The binder covered a largely helical surface of an EF-hand domain-containing protein from pomegranate (Punica granatum). Leucine, isoleucine and phenylalanine side chains formed a hydrophobic strip there, bordered by arginines and by a loop rich in acidic residues.

Target sequence: MGHPKNLPESVAAAVMKKKIIKDHFRKFDQNGDGKLSLRELAMAFDRLGSTAPALRAIFAILKVDENHDGYISGHELDKLVEYVVERGYPVNDSLLN

Starting nanobody (VHH): QVQLQESGGGLVQAGGSLRLSCAASGNIFSIAAMGWYRQAPGKERELVASITLGGDTEYADSVKGRFTISRDNAKNTVYLQMNSLKPEDTAVYYCAALVVRPRGWGYGDFGANYYWGQGTQVTVSS

Computed backbone of the complex, before any changes:
Amino acid sequence: MGHPKNLPESVAAAVMKKKIIKDHFRKFDQNGDGKLSLRELAMAFDRLGSTAPALRAIFAILKVDENHDGYISGHELDKLVEYVVERGYPVNDSLLN
Amino acid sequence: QVQLQESGGGLVQAGGSLRLSCAASGNIFSIAAMGWYRQAPGKERELVASITLGGDTEYADSVKGRFTISRDNAKNTVYLQMNSLKPEDTAVYYCAALVVRPRGWGYGDFGANYYWGQGTQVTVSS
Repeated sequence: MGHPKNLPESVAAAVMKKKIIKDHFRKFDQNGDGKLSLRELAMAFDRLGSTAPALRAIFAILKVDENHDGYISGHELDKLVEYVVERGYPVNDSLLN
Repeated sequence: QVQLQESGGGLVQAGGSLRLSCAASGNIFSIAAMGWYRQAPGKERELVASITLGGDTEYADSVKGRFTISRDNAKNTVYLQMNSLKPEDTAVYYCAALVVRPRGWGYGDFGANYYWGQGTQVTVSS
């Protein structure tokens, strides 16, 4: 598969974009249990190019954290990816490897 | 150690308006954001609107253009103005505060904790 960057809204391009974003956030899960803390989210949003990564992480937790434990768990990671796609973040070279 | 008191719920006809208030007290210095969630019978609790200390807001798609969240920092109170109410807005509305332990949100920030109000019923009749 090629390198998706600000792709048109084809189904295949959308699936690839979501996978790239999901893998990006997974890199910040330090203990591998599918939980991302507020700090890890802010770091991930910073690397994603957010101009306000702490703000974005706060909003992401408020929207996505279903059990309200202050973390985004592995099951909620798909919801986090949807939130990120909604915000229109570009897929940059660091995400593509 | 954060206490939240909601008020302003009630019964209203479709198309009407209500204003919810949520006053925060206790150890409020660590509150990073406040928001309103709602839970209808048989449904999961969902975020309706949120506001940060800096005044940035986000809304659920289902309420955009009808609901407005605002904050009075002097009173440590958050408001939800609900206009053009629909029967599907019927739910218990909960105020929530997201408390973080920021050290510039770098090292030492191990997560966030929620504090909840007791809820206030909003019922929209057709």

Both chains are numbered sequentially, so nanobody positions follow no antibody scheme. The structures and binding effects described here, however plausible, were computed and not measured.

At the start, the nanobody's CDR2 lay against target L55 and F59 and reached R56, Y83 and R87. Its CDR3 covered target L38, R39, I61 and L62, along with D65 and H68 in the loop. Each mutant was made from, and compared with, the best design up to that point, called the parent sequence.

## Mutant 1: positions 50, 58 and 112

The edits were S to F at position 50, E to Y at position 58 and A to T at position 112. Binder E58 had formed salt bridges with target R56 and R87, rested against F59 and Y83, and hydrogen-bonded to Y83. S50 had only grazed target F59 and L62, and A112 target D69 and G70.

The mutant ranked far worse and was dropped. The model could not place it reliably on the target. Loss of the salt bridges or crowding by phenylalanine may have been responsible.

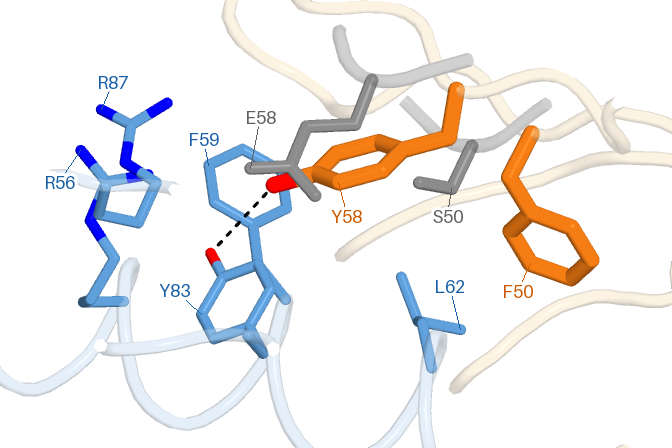
E to Y at position 58 and S to F at position 50, with old side chains gray, new ones orange, and target R56, F59, L62, Y83 and R87 blue. Each close-up shows one of several predicted models, with close polar atoms joined by dashes; the text follows the consensus of the predictions, so the two can differ.

## Mutant 2: positions 110 and 114

CDR3 received F to Y at position 110 and Y to W at position 114. F110 had brushed target S37, while Y114 had lain against target D65 and H68 and hydrogen-bonded to D65 and the backbone of I61.

Predicted affinity increased, and this became the parent sequence. W114 gave up the backbone bond but kept the other contacts and spread onto target I61 and L62. Y110 lightly touched target L38, and binder A33 replaced L47 against target L62. The larger indole probably covered the hydrophobic strip better, although neither edit was tested alone.

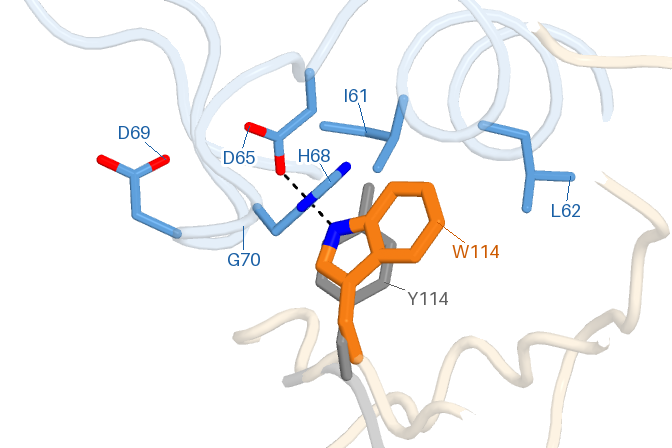
Y to W at position 114, beside target I61, L62, D65 and H68.

## Mutant 3: positions 33 and 34

This mutant combined A to G at position 33 with M to S at position 34, both in CDR1. A33 had rested on target L62, and M34 had made no lasting contact.

The pair was predicted to be tolerated, without a gain, so the parent sequence stayed. Both new residues only skimmed the target, while binder S50 settled against target F59, perhaps offsetting the lost methyl group.

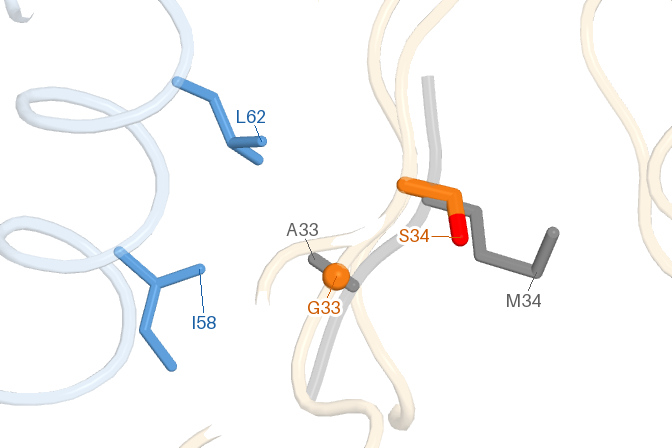
A to G at position 33 and M to S at position 34, with target I58 and L62.

## Mutant 4: proline 108 and valine 112

The edits were G to P at position 108 and A to V at position 112, in CDR3. G108 had made glancing contact with target R39, and A112 had sat against target G70.

The ranking was about the same, and the mutant was not kept. V112 reached target I61 as well as G70, while P108 had no stable contact. Binder A33, V100 and R103 lost their respective contacts with target L62, L38 and Y71, which may have cancelled any benefit.

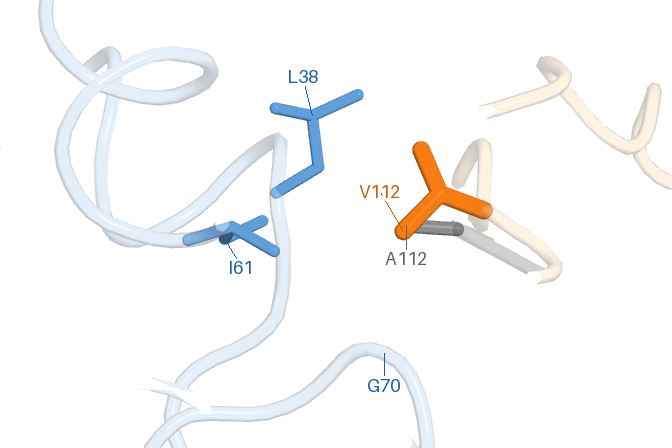
A to V at position 112, with target L38, I61 and G70.

## Mutant 5: threonine 108 and valine 112

A to V at position 112 was tried again, now with G to T at position 108. As before, the alanine had touched target G70 and the glycine had grazed target R39.

The modelled interaction got stronger, and both edits were carried forward. V112 contacted target L38, I61 and G70 without the losses seen in mutant 4, and T108 only brushed target R39. Position 108 alone distinguished these two mutants, so in this background threonine may have let the loop seat the valine better than proline did.

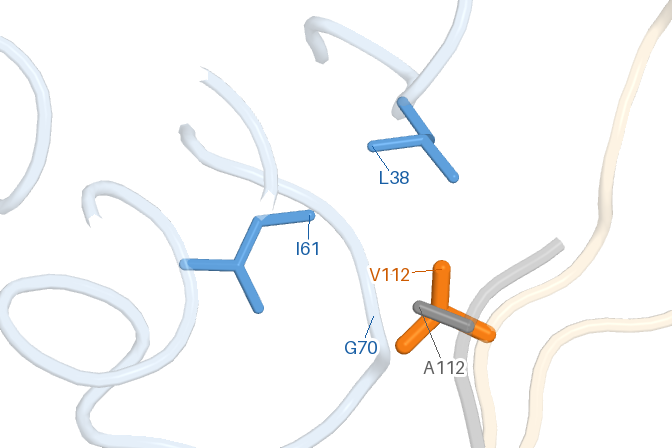
A to V at position 112, among target L38, I61 and G70.

## Mutant 6: positions 32, 103 and 109

The edits were A to S at position 32, R to L at position 103 and D to L at position 109. In CDR1, A32 had lightly touched target I58. In CDR3, R103 had hydrogen-bonded to target Y71, and D109 had formed a salt bridge with target R39.

By the model, this mutant was less likely to bind, and it was set aside. Neither leucine held on to the target, while S32 behaved much like alanine. Losing the polar contacts was the likeliest cause, though their separate contributions were unresolved.

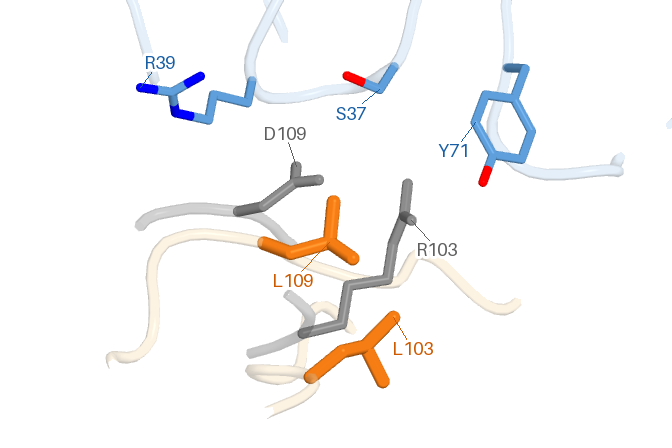
R to L at position 103 and D to L at position 109, with target S37, R39 and Y71.

## Mutant 7: positions 29, 33 and 108

F to S at position 29 came with A to G at position 33 and T to P at position 108. F29, in CDR1, had had no regular partner on the target. A33 had leaned on target L62, and T108 had skimmed target R39.

Predicted affinity was essentially unchanged, and the parent sequence was retained. G33 made only faint contact, but binder A32 closed onto target I58 and S50 onto target F59, suggesting an even trade. P108 still grazed target R39, so proline there carried no obvious cost in this combination.

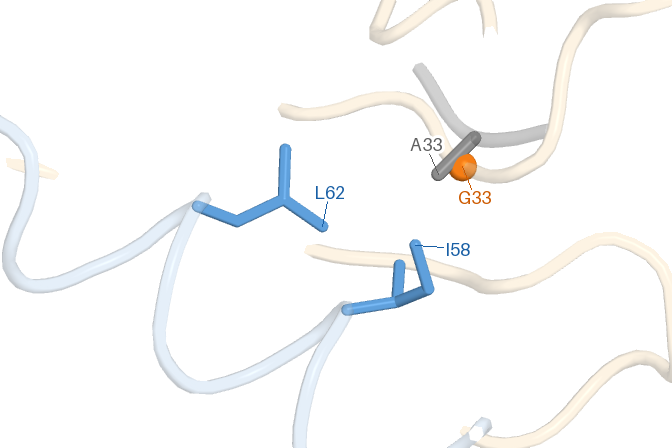
A to G at position 33, near target I58 and L62.

## Mutant 8: positions 58 and 114

This mutant carried E to K at position 58 and W to A at position 114. E58 had paired with target R56 and R87, and W114 had covered target I61, L62, D65 and H68.

The pair was predicted to be severely damaging and was discarded. No dependable complex emerged. Lysine would bring a positive charge toward the arginines, and alanine would remove a broad aromatic contact, so either could explain the result.

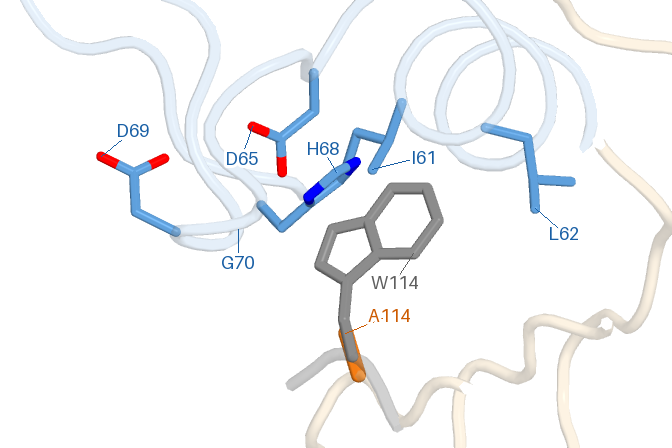
W to A at position 114, with the mutant overlaid on the parent sequence's pose near target I61, L62, D65 and H68.

## Mutant 9: positions 56, 58 and 114

The edits were D to V at position 56, E to M at position 58 and W to H at position 114. Binder D56 had lain against target L55 and F59, E58 had bridged target R56 and R87, and W114 had spanned the helix and acidic loop.

The mutant ranked far worse, its placement was uncertain, and the parent sequence stood. Methionine keeps roughly the reach of glutamate without its charge, and histidine offers less surface than tryptophan. Both plausibly hurt, and the effect of valine could not be separated.

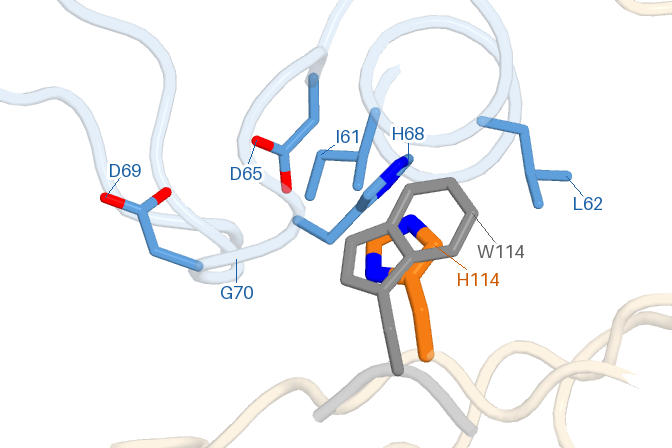
W to H at position 114, with target I61, L62, D65 and H68.

## Mutant 10: positions 56 and 98

D to W at position 56 was paired with L to D at position 98. Binder D56 had touched target L55 and F59, and L98, in CDR3, had rested on target I61 and L62.

Predicted affinity decreased sharply, and neither edit was kept. The model found no convincing arrangement. A carboxylate buried against hydrophobic side chains would be costly, and the tryptophan may also have been too bulky.

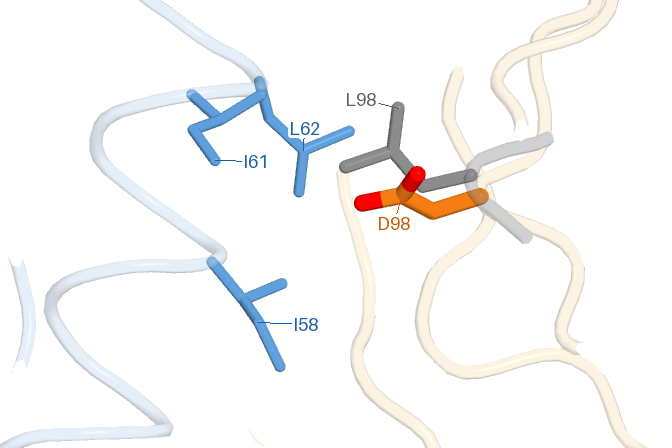
L to D at position 98, with the mutant overlaid on the parent sequence's pose near target I58, I61 and L62.

## Mutant 11: positions 29, 33 and 53

F to S at position 29 and A to G at position 33 returned, this time with L to P at position 53 in CDR2. Of the old residues, only A33 had consistently touched the target, at L62.

The combination was predicted to be advantageous and became the parent sequence. S29 and P53 made no lasting contact, and G33 only a faint one. Binder A32 and L98 gained contact with target I58, and S50 with target F59, while V112 lost target I61. Mutant 7 had shared the CDR1 edits without a gain, which hinted that P53 helped by shaping CDR2, but that mutant also differed at position 108.

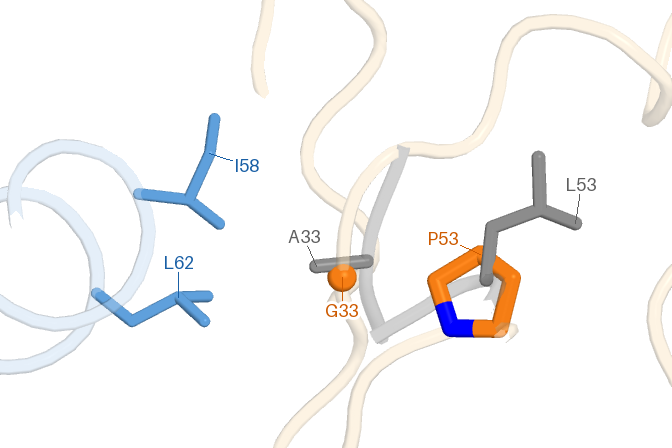
A to G at position 33 and L to P at position 53, with target I58 and L62.

## Mutant 12: positions 101 and 108

CDR3 received R to T at position 101 and T to P at position 108. R101 had had no stable partner, and T108 had just reached target R39.

The modelled interaction was about as strong as before, and the edits were not adopted. Neither new residue engaged the target. Binder R103 lost its hydrogen bond to target Y71, which suggested that this bond was dispensable.

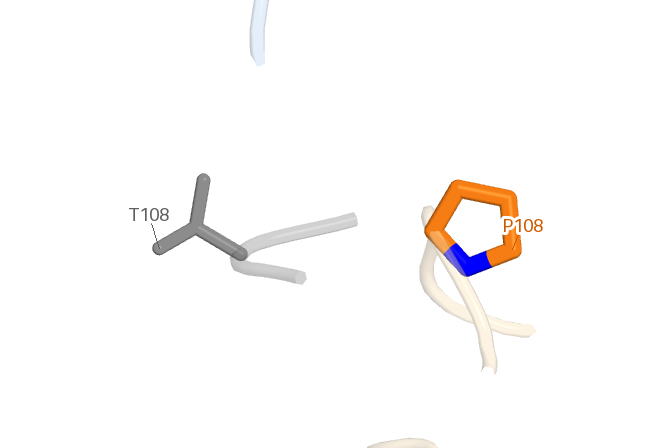
T to P at position 108, with the old binder overlaid on the new pose and no target residue near enough to draw.

## Mutant 13: positions 57 and 58

The edits were T to A at position 57 and E to I at position 58. T57 had brushed target F59, while E58 had engaged target R56, F59, Y83 and R87.

This mutant was far less likely to bind, by the model, and was rejected. A57 still grazed target F59. The new isoleucine lay against target F59, K63 and Y83, but the salt bridges and hydrogen bond were gone. Other contacts shifted too, with binder D56 leaving target L55 and L98 leaving target I58. Hydrophobic contact apparently could not replace the carboxylate, a reading consistent with every substitution of E58, although none was made alone.

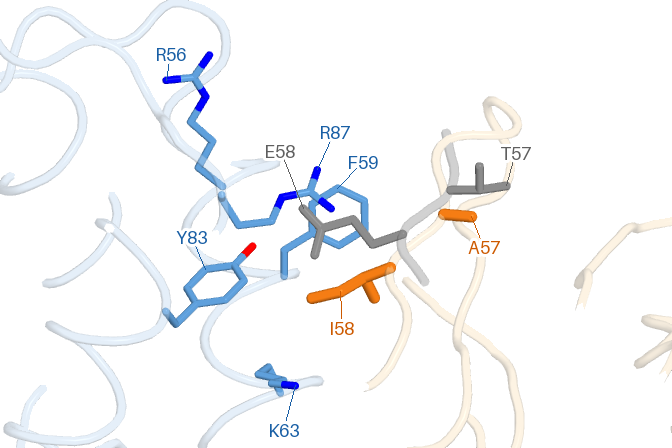
E to I at position 58 and T to A at position 57, with target R56, F59, K63, Y83 and R87.

## Mutant 14: positions 50 and 98

S to R at position 50 accompanied L to I at position 98. S50 had sat against target F59, and L98 against target I58, I61 and L62.

The modelled interaction got much weaker, so the parent sequence remained. No reliable structure showed why. Arginine probably lacked room where serine had fitted, and the different branching of isoleucine may have disturbed the hydrophobic contact.

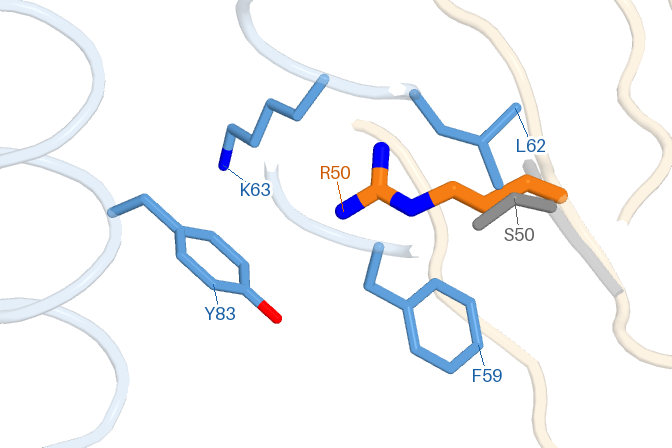
S to R at position 50, with target F59, L62, K63 and Y83.

## Mutant 15: positions 50 and 112

This mutant had S to Q at position 50 and V to A at position 112. S50 had contacted target F59, and V112 target L38 and G70.

It ranked far worse, could not be positioned with confidence, and was dropped. Earlier designs had formed a modelled interface with A112, so suspicion fell mainly on glutamine. Like phenylalanine and arginine, it may have been too large for position 50.

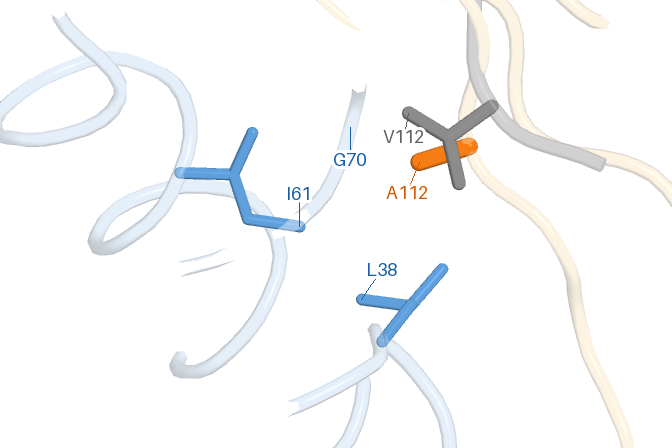
V to A at position 112, with target L38, I61 and G70.

## Mutant 16: positions 52, 57 and 114

The edits were T to S at position 52, T to L at position 57 and W to Y at position 114. T52 had rested on target L55 and F59, T57 had skimmed F59, and W114 had covered target I61, L62, D65 and H68.

Predicted affinity decreased greatly, and the mutant was not kept. S52 retained target F59 but lost L55, and L57 added no firm contact. Y114 regained the hydrogen bond to the backbone of target I61 but lost L62. Thinner coverage at both ends of the hydrophobic strip was a plausible cause.

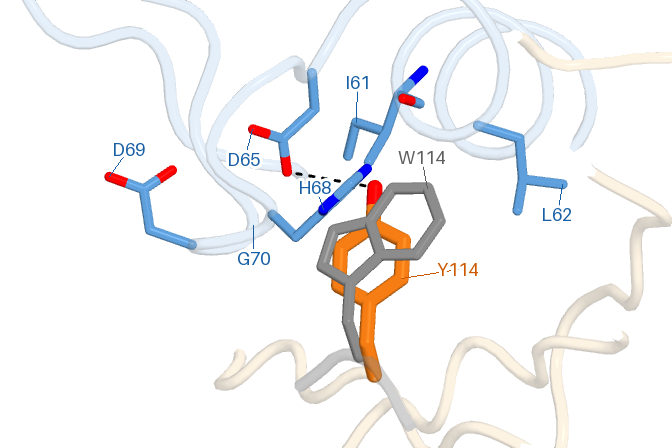
W to Y at position 114, beside target I61, L62, D65 and H68.

## The final design

Mutant 11 was the best design overall. It ranked far better than the start, with a confidently predicted interface, and differed from it by S29, G33, P53, T108, Y110, V112 and W114.

Final sequence: QVQLQESGGGLVQAGGSLRLSCAASGNISSIAGMGWYRQAPGKERELVASITPGGDTEYADSVKGRFTISRDNAKNTVYLQMNSLKPEDTAVYYCAALVVRPRGWGYTDYGVNWYWGQGTQVTVSS

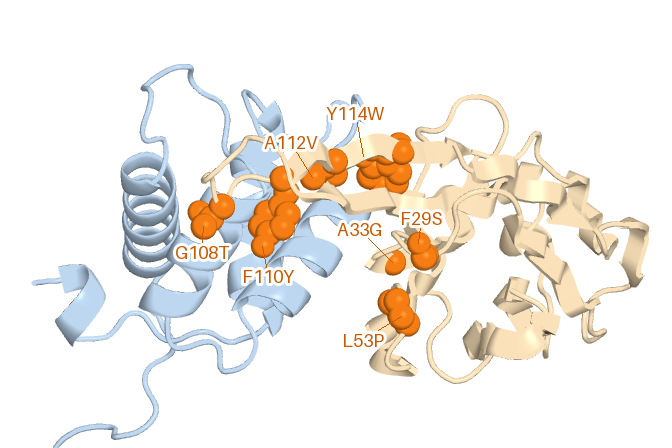
The whole final complex, with the target pale blue, the binder pale orange and side chains that differ from the start as orange spheres.

## What the target wants from a binder

The predictions favored close hydrophobic coverage of target L55, I58, F59, I61 and L62, with polar partners at the edges. Because edits always came in groups, the preferences at single positions are inferences.

In CDR2, the favored residues were glutamate at position 58, facing target R56, R87 and Y83, a small serine at 50 against target F59, and threonine at 52 over target L55 and F59. In CDR3, they were leucine at 98 on the hydrophobic strip, valine at 112 near target L38 and G70, and tryptophan at 114, which reached target L62 while hydrogen-bonding to D65. Framework Y37, L47 and W116 also contacted the target but were never edited, nor was E44, which sat near the like-charged target E66.

The model tolerated the changes tried at binder positions 29, 33, 34, 101 and 108. It disfavored combinations that removed the charge at 58, enlarged 50, replaced the leucine at 98, shrank the tryptophan at 114, or exchanged both R103 and D109 for leucine.